# Nanobody designs against a Caldilineaceae YlbF family regulator

Target, the YlbF family regulator from Caldilineaceae: MTTGRQNDSRRALQLVMRHCAALQRWQLSRLYREDAHFREICRHYAICVDMQNKYARDSHTLEARRFQAQYEDLMKSLMAEVLAMVVSTETGGNSDGAQGHSRHG

Starting nanobody (VHH), numbered sequentially along the chain: QVKLQQSGGGLVQPGGSLRLSCAASESIASALSMGWYRQAPGNQRELVATIYSSGAIFYADSVKGRFTISRDNAKNTVYLQMNNLEPGDTAVYYCNLFIRRGGGYVYEYWGQGTQVTVSS

A model of the two together, with the target as the first chain:
């Protein structure tokens, strides 16, 4: 029985975490529990990974290669948003950390 | 609280087009993301398209090339242009908005839903 509740939820967070430093993992786990937007980003990131893999297998057409490139660009954008959220959490110094995310940058 | 008022939708034949609108009661310029989801009877709500504050746009694979999301900050409105509609696009469509408020909290708001029916 998994501790992540749902396979998609656990997988989505793990895919994002692969691109982050180990010291950020507790922050990402906290964001996943507390920040609905972060959960959305993780879900979309996982879909992009799946679509990039799909189009890589079927990359015989110009359209497929264009879609693969578009998903790659979106993955970079989503990761930049993740990193900004992590930095905002570290630097915000929010006094009510039980509920809080830091101010965003 | 932000209100999201949806409009558009209706009945259309396969191959037809519809444009959905979602007007916010306050500025969307600071939104983290805005998007469209849909839910057919008996199914979970599924993502259709999202536009992020960076300008990045995500589309579900099933609608890519047929649907276009856009936003008009002056009208505080996000749109979904749906072309070449198929019976499988039949669903209630919902817009949503993520916005970060004071204290760093993220809030999610949903529109009321709009029925789209594609039937021959």
């Amino acid at each position: 029985m998994t501790t992540g509740r749902q396979n998609d939820s656990r997988r989505a967070l793990q895919l994002v975490m692969r691109h982050c430093a180990a010291l950020q993992r507790w922050q990402l786990s906290r964001l996943y529990r507390e920040d609905a937007h972060f959960r959305e980003i993780c879900r979309h990131y996982a879909i992009c990974v799946d679509m990039q893999n799909k189009y890589a297998r079927d990359s015989h057409t110009l359209e497929a290669r264009r879609f693969q490139a578009q998903y790659e660009d979106l993955m970079k954008s989503l990761m930049a948003e993740v990193l900004a959220m992590v930095v905002s959490t570290e630097t915000g110094g929010n006094s009510d950390g039980a509920q809080g995310h830091s101010r965003h940058g | 609280q932000v209100k999201l008022q949806q409009s558009g939708g209706g009945l259309v034949q396969p191959g037809g087009s519809l444009r959905l609108s979602c007007a916010a009661s306050e500025s969307i310029a600071s939104a983290l993301s805005m998007g469209w989801y849909r839910q057919a009877p008996g199914n979970q709500r599924e993502l259709v398209a999202t536009i992020y504050s960076s300008g990045a746009i995500f589309y579900a694979d099933s609608v890519k090339g047929r649907f276009t999301i856009s936003r008009d900050n002056a009208k505080n409105t996000v749109y979904l242009q749906m072309n070449n509609l198929e019976p499988g696009d039949t669903a209630v469509y919902y817009c949503n908005l993520f916005i970060r408020r004071g204290g760093g909290y993220v809030y999610e708001y949903w529109g009321q839903g709009t029925q789209v029916t594609v039937s021959s």

All structures here are computed, and the effects on binding are predictions that no experiment has checked.

## Design 1: F98L

In the starting nanobody, which serves as the first template, CDR3 residue F98 rests against target A36, H37 and E40. This design replaces it with leucine.

The modelled interaction gets much weaker, and the template keeps F98. The variant has no reliable pose from which to read contacts. Leucine is hydrophobic but branched, so the result suggests that this patch of helix suits a flat ring better.

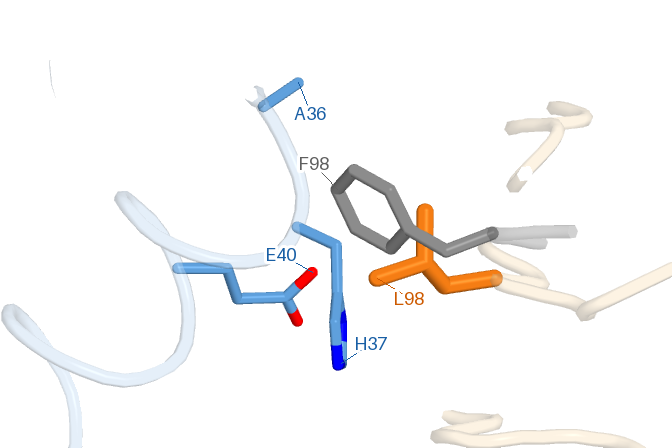
Binder F98L beside target A36, H37 and E40, with the old side chain in gray, the new one in orange and target residues in blue. Only one of the repeated predictions is pictured each time, with dashes for its possible hydrogen bonds; a bond that most other predictions lack is treated as absent in the text.

## Design 2: T50L and V106I

Binder T50 in CDR2 sits against target H44, and V106 in CDR3 against target D35. Both become larger aliphatic residues.

The pair is predicted to impair binding and is dropped. The model cannot place the variant with confidence. Crowding at either site is plausible, as is the loss of the threonine hydroxyl, but the two replacements cannot be judged separately.

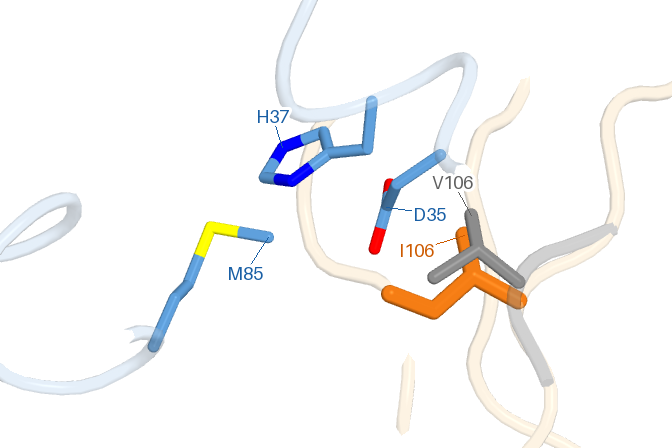
Binder V106I, overlaid on the template's pose, with target D35, H37 and M85.

## Design 3: R100Y

Binder R100 in CDR3 forms a salt bridge with target D35, a loop residue between helices. Here it becomes tyrosine.

Predicted affinity is lower, so R100 stays. No dependable pose emerges. Tyrosine cannot supply a positive charge to pair with aspartate, which may account for the loss.

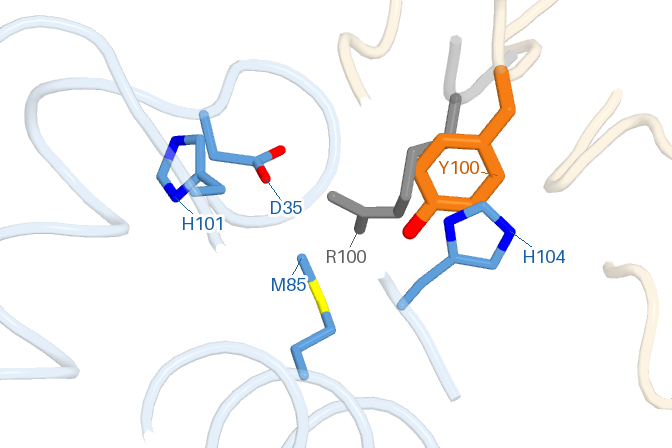
Binder R100Y, overlaid on the template's pose, with target D35, M85, H101 and H104.

## Design 4: Y52N and G104S

Binder Y52 in CDR2 lies against target I41 and L78 and hydrogen-bonds to H44, while G104 in CDR3 has no consistent partner. They become asparagine and serine, respectively.

By the model, this design is far less likely to bind, and neither replacement is kept. Its position on the target is uncertain. Asparagine probably lacks the reach and nonpolar surface of tyrosine, although replacing glycine could also restrict the shape of CDR3.

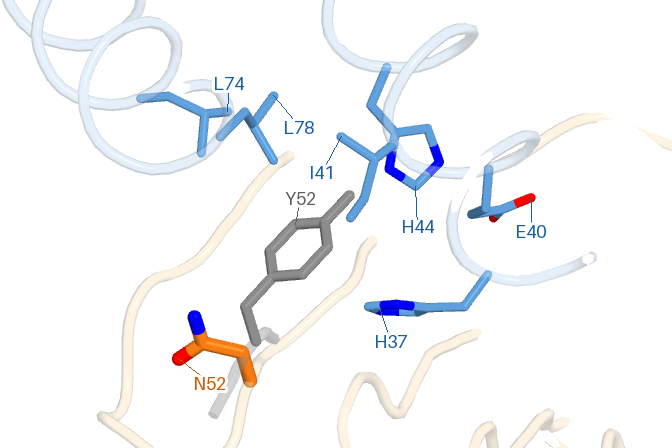
Binder Y52N, overlaid on the template's pose, with target H37, E40, I41, H44, L74 and L78.

## Design 5: S53F and Y105V

Binder S53 in CDR2 only grazes target E81, and Y105 in CDR3 leans on Q99 and G100 near the target's C-terminus. This design puts phenylalanine at 53 and valine at 105.

Predicted binding is essentially unchanged, and the template stands. F53 still just brushes E81, and V105 has no lasting contact. The contact with the target's tail may be worth little, unless the two replacements offset each other.

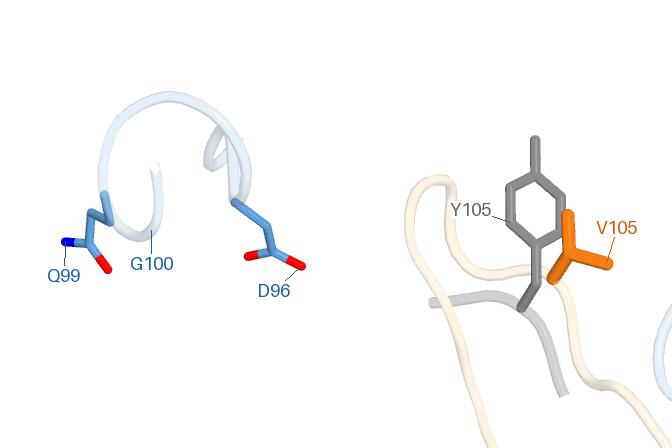
Binder Y105V with target D96, Q99 and G100.

## Design 6: L32A and Y107K

Binder L32 in CDR1 touches target H37, whereas Y107 in CDR3 makes no regular contact. They become alanine and lysine, respectively.

Together they are predicted to stabilize the complex, and this design becomes the template. A32 still touches H37, and K107 finds no steady partner, so the contacts do not explain the gain. Less bulk beside H37 or added positive charge near an acidic surface could help, but neither replacement is tested alone.

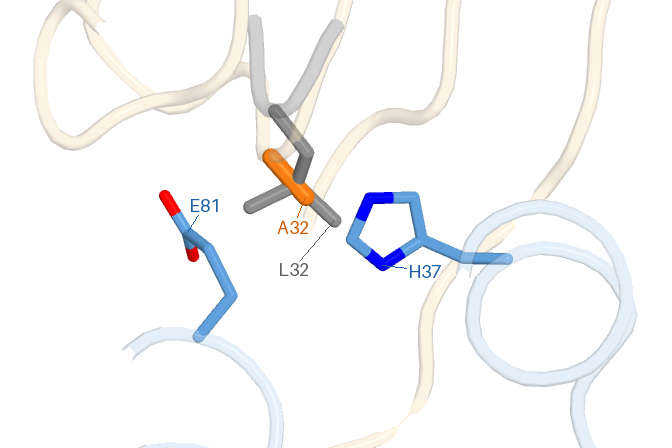
Binder L32A with target H37 and E81.

## Design 7: E108Y

Binder E108, at the end of CDR3, makes only glancing contact with target A36. It is replaced with tyrosine.

The modelled interaction gets weaker, so the template retains E108. The variant gives no trustworthy pose, and the slight original contact offers little explanation. A bulky ring may simply fit poorly at this polar edge.

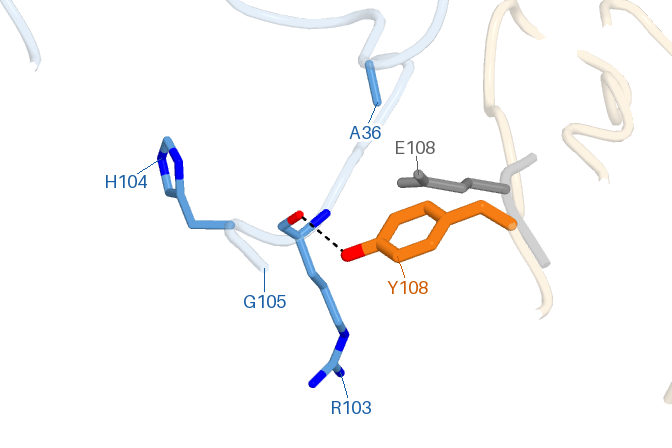
Binder E108Y with target A36, R103, H104 and G105.

## Design 8: V106L

In the current template, binder V106 rests on target H37. This design lengthens it to leucine.

The replacement is predicted to destabilize the complex and is not adopted. The model does not settle on a pose. Like isoleucine in design 2, leucine adds nonpolar bulk near target D35 and H37, a polar site that may have no use for it.

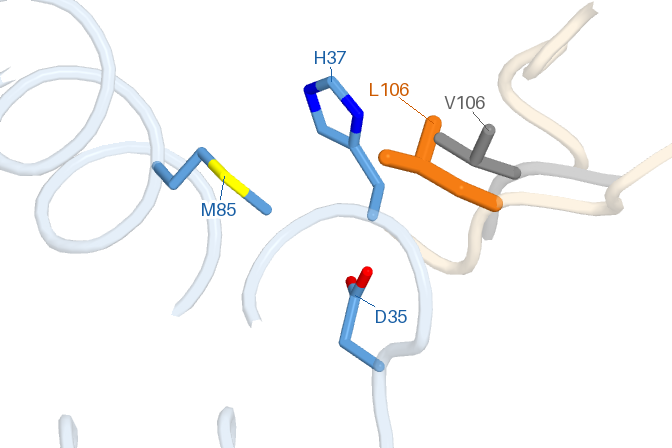
Binder V106L with target D35, H37 and M85.

## Design 9: F58L

Binder F58 in CDR2 covers target H44, I47, C48 and L74, a largely hydrophobic patch spanning neighboring helices. It becomes leucine.

Predicted affinity is higher, and L58 enters the template. Leucine keeps the contacts with H44, C48 and L74 but no longer reaches I47. Binder Y37 gains a hydrogen bond to target H44, and binder R100 a salt bridge with target E81. Hydrogen bonds from binder S54 to target E81 and from binder D61 to target Y71 disappear. These scattered changes suggest that the smaller side chain lets the nanobody seat itself a little differently.

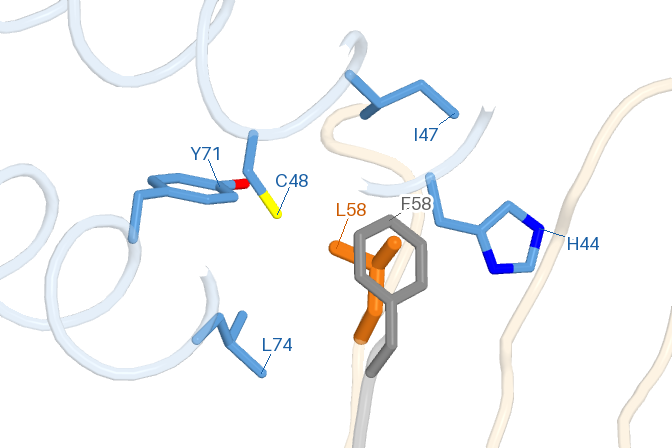
Binder F58L with target H44, I47, C48, Y71 and L74.

## Design 10: V106N

Binder V106, still lying against target H37, is replaced with asparagine.

This is predicted to improve binding, and the design becomes the template. N106 contacts target D35 and H37, hydrogen-bonds to D35 through side-chain and backbone atoms, and forms a backbone-to-backbone hydrogen bond with A36. Binder Y105 now lies on target L31 and E34, while binder R100 trades its salt bridge with target E81 for a hydrogen bond to S88. The amide probably satisfies polar groups that valine and leucine cannot, anchoring CDR3 at the target's loop.

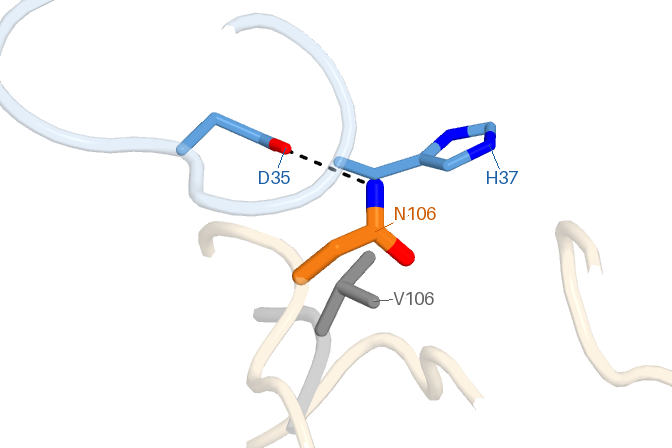
Binder V106N with target D35 and H37.

## Design 11: Y105V

Binder Y105 now spreads over target L31, E34 and D35. Valine is introduced again, this time alone.

The design is less likely to bind, by the model, and Y105 stays. V105 hardly reaches D35. Binder N106 loses its hydrogen bonds to D35, though it gains one to target H37, and binder A32 leaves H37. The contrast with design 5, where S53F was also present, suggests that the ring matters once it lies beside the target's loop and supports N106.

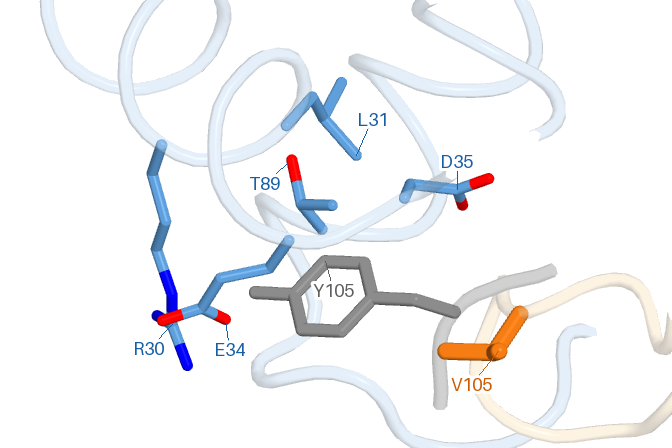
Binder Y105V with target R30, L31, E34, D35 and T89.

## Design 12: I57L

Binder I57 in CDR2 has only marginal contact with target L74. It is exchanged for its isomer, leucine.

Predicted affinity falls, and the template keeps I57. L57 is just as peripheral, so the contacts give no reason. Isoleucine's beta branching may better support the strand that carries binder L58.

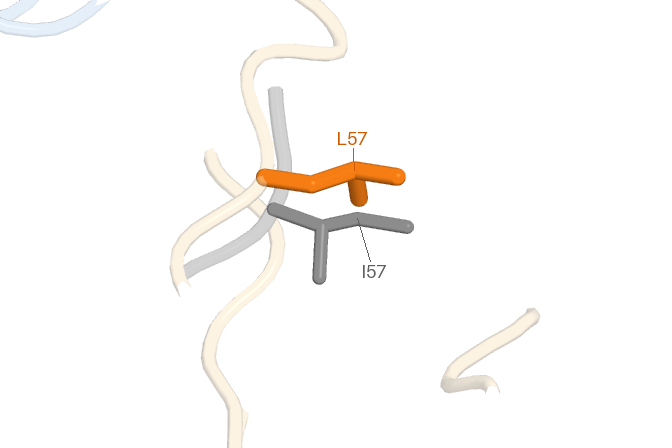
Binder I57L, with no target residue near enough to be drawn.

## Design 13: S33T

Binder S33 in CDR1 touches target H37 and hydrogen-bonds to both H37 and E40. Threonine adds a methyl group while keeping a hydroxyl.

The modelled interaction is about as strong as before, and S33 is retained. T33 touches H37 without those hydrogen bonds. Elsewhere, binder Y52 gains packing on target H44, and binder Y105 and N106 gain hydrogen bonds to target E34 and H37, respectively. The binder-to-target contacts from A32 to H37, R100 to S88 and Y105 to L31 are lost. Gains and losses appear to balance.

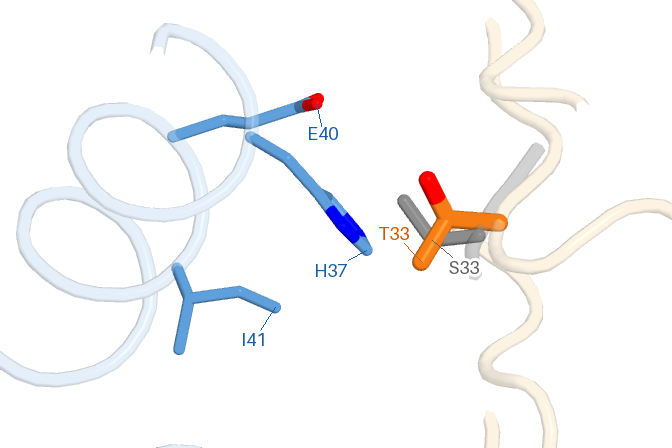
Binder S33T with target H37, E40 and I41.

## Design 14: S53N and E108R

In this template, binder S53 hydrogen-bonds to target E81, and binder E108 sits near the similarly charged target E40. They become asparagine and arginine, respectively.

The pair makes no clear difference to predicted binding and is not carried forward. N53 loses steady contact. R108 forms a salt bridge with E40 but lies close to the positive target R43. Binder Y37 and Y52 also gain packing on target E40 and H37, respectively. With opposite charges side by side on the target, reversing the charge at 108 may just exchange one repulsion for another, though S53N could mask a benefit.

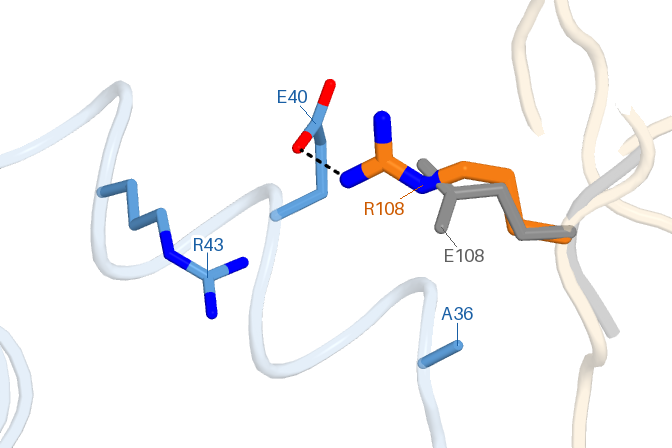
Binder E108R with target A36, E40 and R43.

## Design 15: N106T

Binder N106 hydrogen-bonds to target D35 and the A36 backbone, and also touches H37. It is replaced with threonine.

The model predicts impaired binding, so N106 remains. T106 keeps a hydrogen bond to D35 but loses the backbone bonds and the packing. Binder A32, R100 and Y105 let go of target H37, S88 and L31, respectively, despite new contacts from binder Y37 to target E40 and from R100 to target E81. Polarity alone seems insufficient: threonine branches like valine and probably cannot reproduce the amide's geometry.

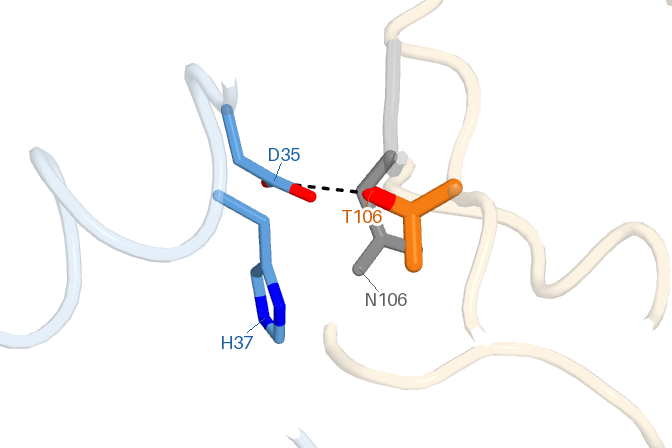
Binder N106T with target D35 and H37.

## Design 16: F98H

Binder F98 still lies against target A36, H37 and E40. This design replaces it with histidine.

The modelled interaction gets stronger, and H98 joins the template. It preserves that packing and adds a hydrogen bond to E40. Binder Y52 and K64 gain packing on target H37 and Y71, respectively, and binder E108 is no longer close to E40. Hydrogen bonds from binder S33 to target H37 and from binder Y37 to target E40 are lost. Histidine likely suits the site because it keeps the flat ring that leucine lacks while offering the carboxylate a partner.

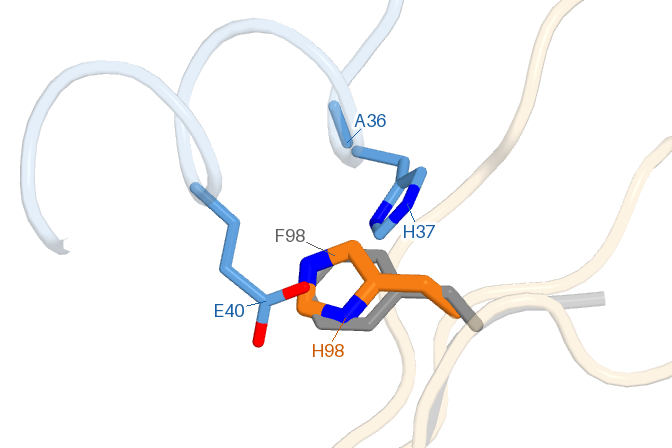
Binder F98H with target A36, H37 and E40.

## Final design

Design 16 is the best overall, carrying L32A, F58L, F98H, V106N and Y107K. The model places it confidently and predicts it to be far more likely to bind than the starting nanobody.

Final sequence: QVKLQQSGGGLVQPGGSLRLSCAASESIASAASMGWYRQAPGNQRELVATIYSSGAILYADSVKGRFTISRDNAKNTVYLQMNNLEPGDTAVYYCNLHIRRGGGYNKEYWGQGTQVTVSS

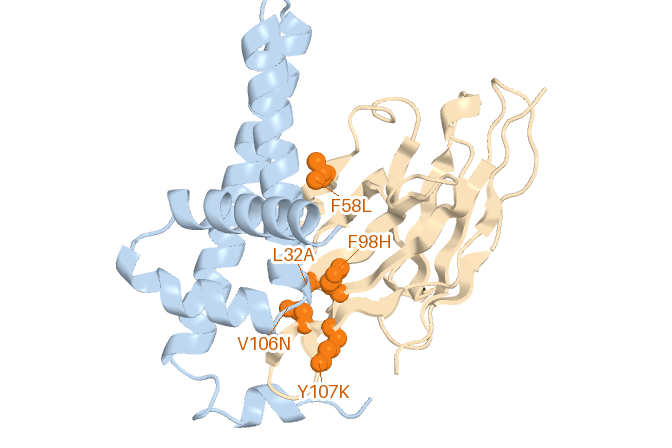
The whole final complex, with the target in pale blue, the binder in pale orange and side chains that differ from the start as orange spheres.

## What the target wants from a binder

Around target D35, A36, H37 and E40, the predictions favor well-fitted polar groups: asparagine at binder 106 and a hydrogen-bonding ring, histidine, at 98. Binder Y105 supplies broad packing on target L31, E34 and D35. Alanine at 32 and lysine at 107 are favored as a pair.

Further along the helices, the models favor leucine over phenylalanine at binder 58, against target H44, C48, Y71 and L74. Binder Y52 combines packing on target H37, L74 and L78 with a hydrogen bond to H44, which binder Y37, L47 and T50 also contact. The framework extends the modelled interface, with binder D61 meeting target M51, K54 and Y55, and binder K64 meeting target Y71, though no replacement tests these framework positions. Binder E108 pairs with target R43.

The predictions argue against leucine at binder 98 or 57, larger aliphatic residues or threonine at 106, tyrosine at 100 or 108, and valine at 105 once N106 is present. T50L and Y52N are disfavored only as parts of double replacements. Overall, the models favor side chains matched to the local shape and hydrogen-bonding groups over added hydrophobic bulk.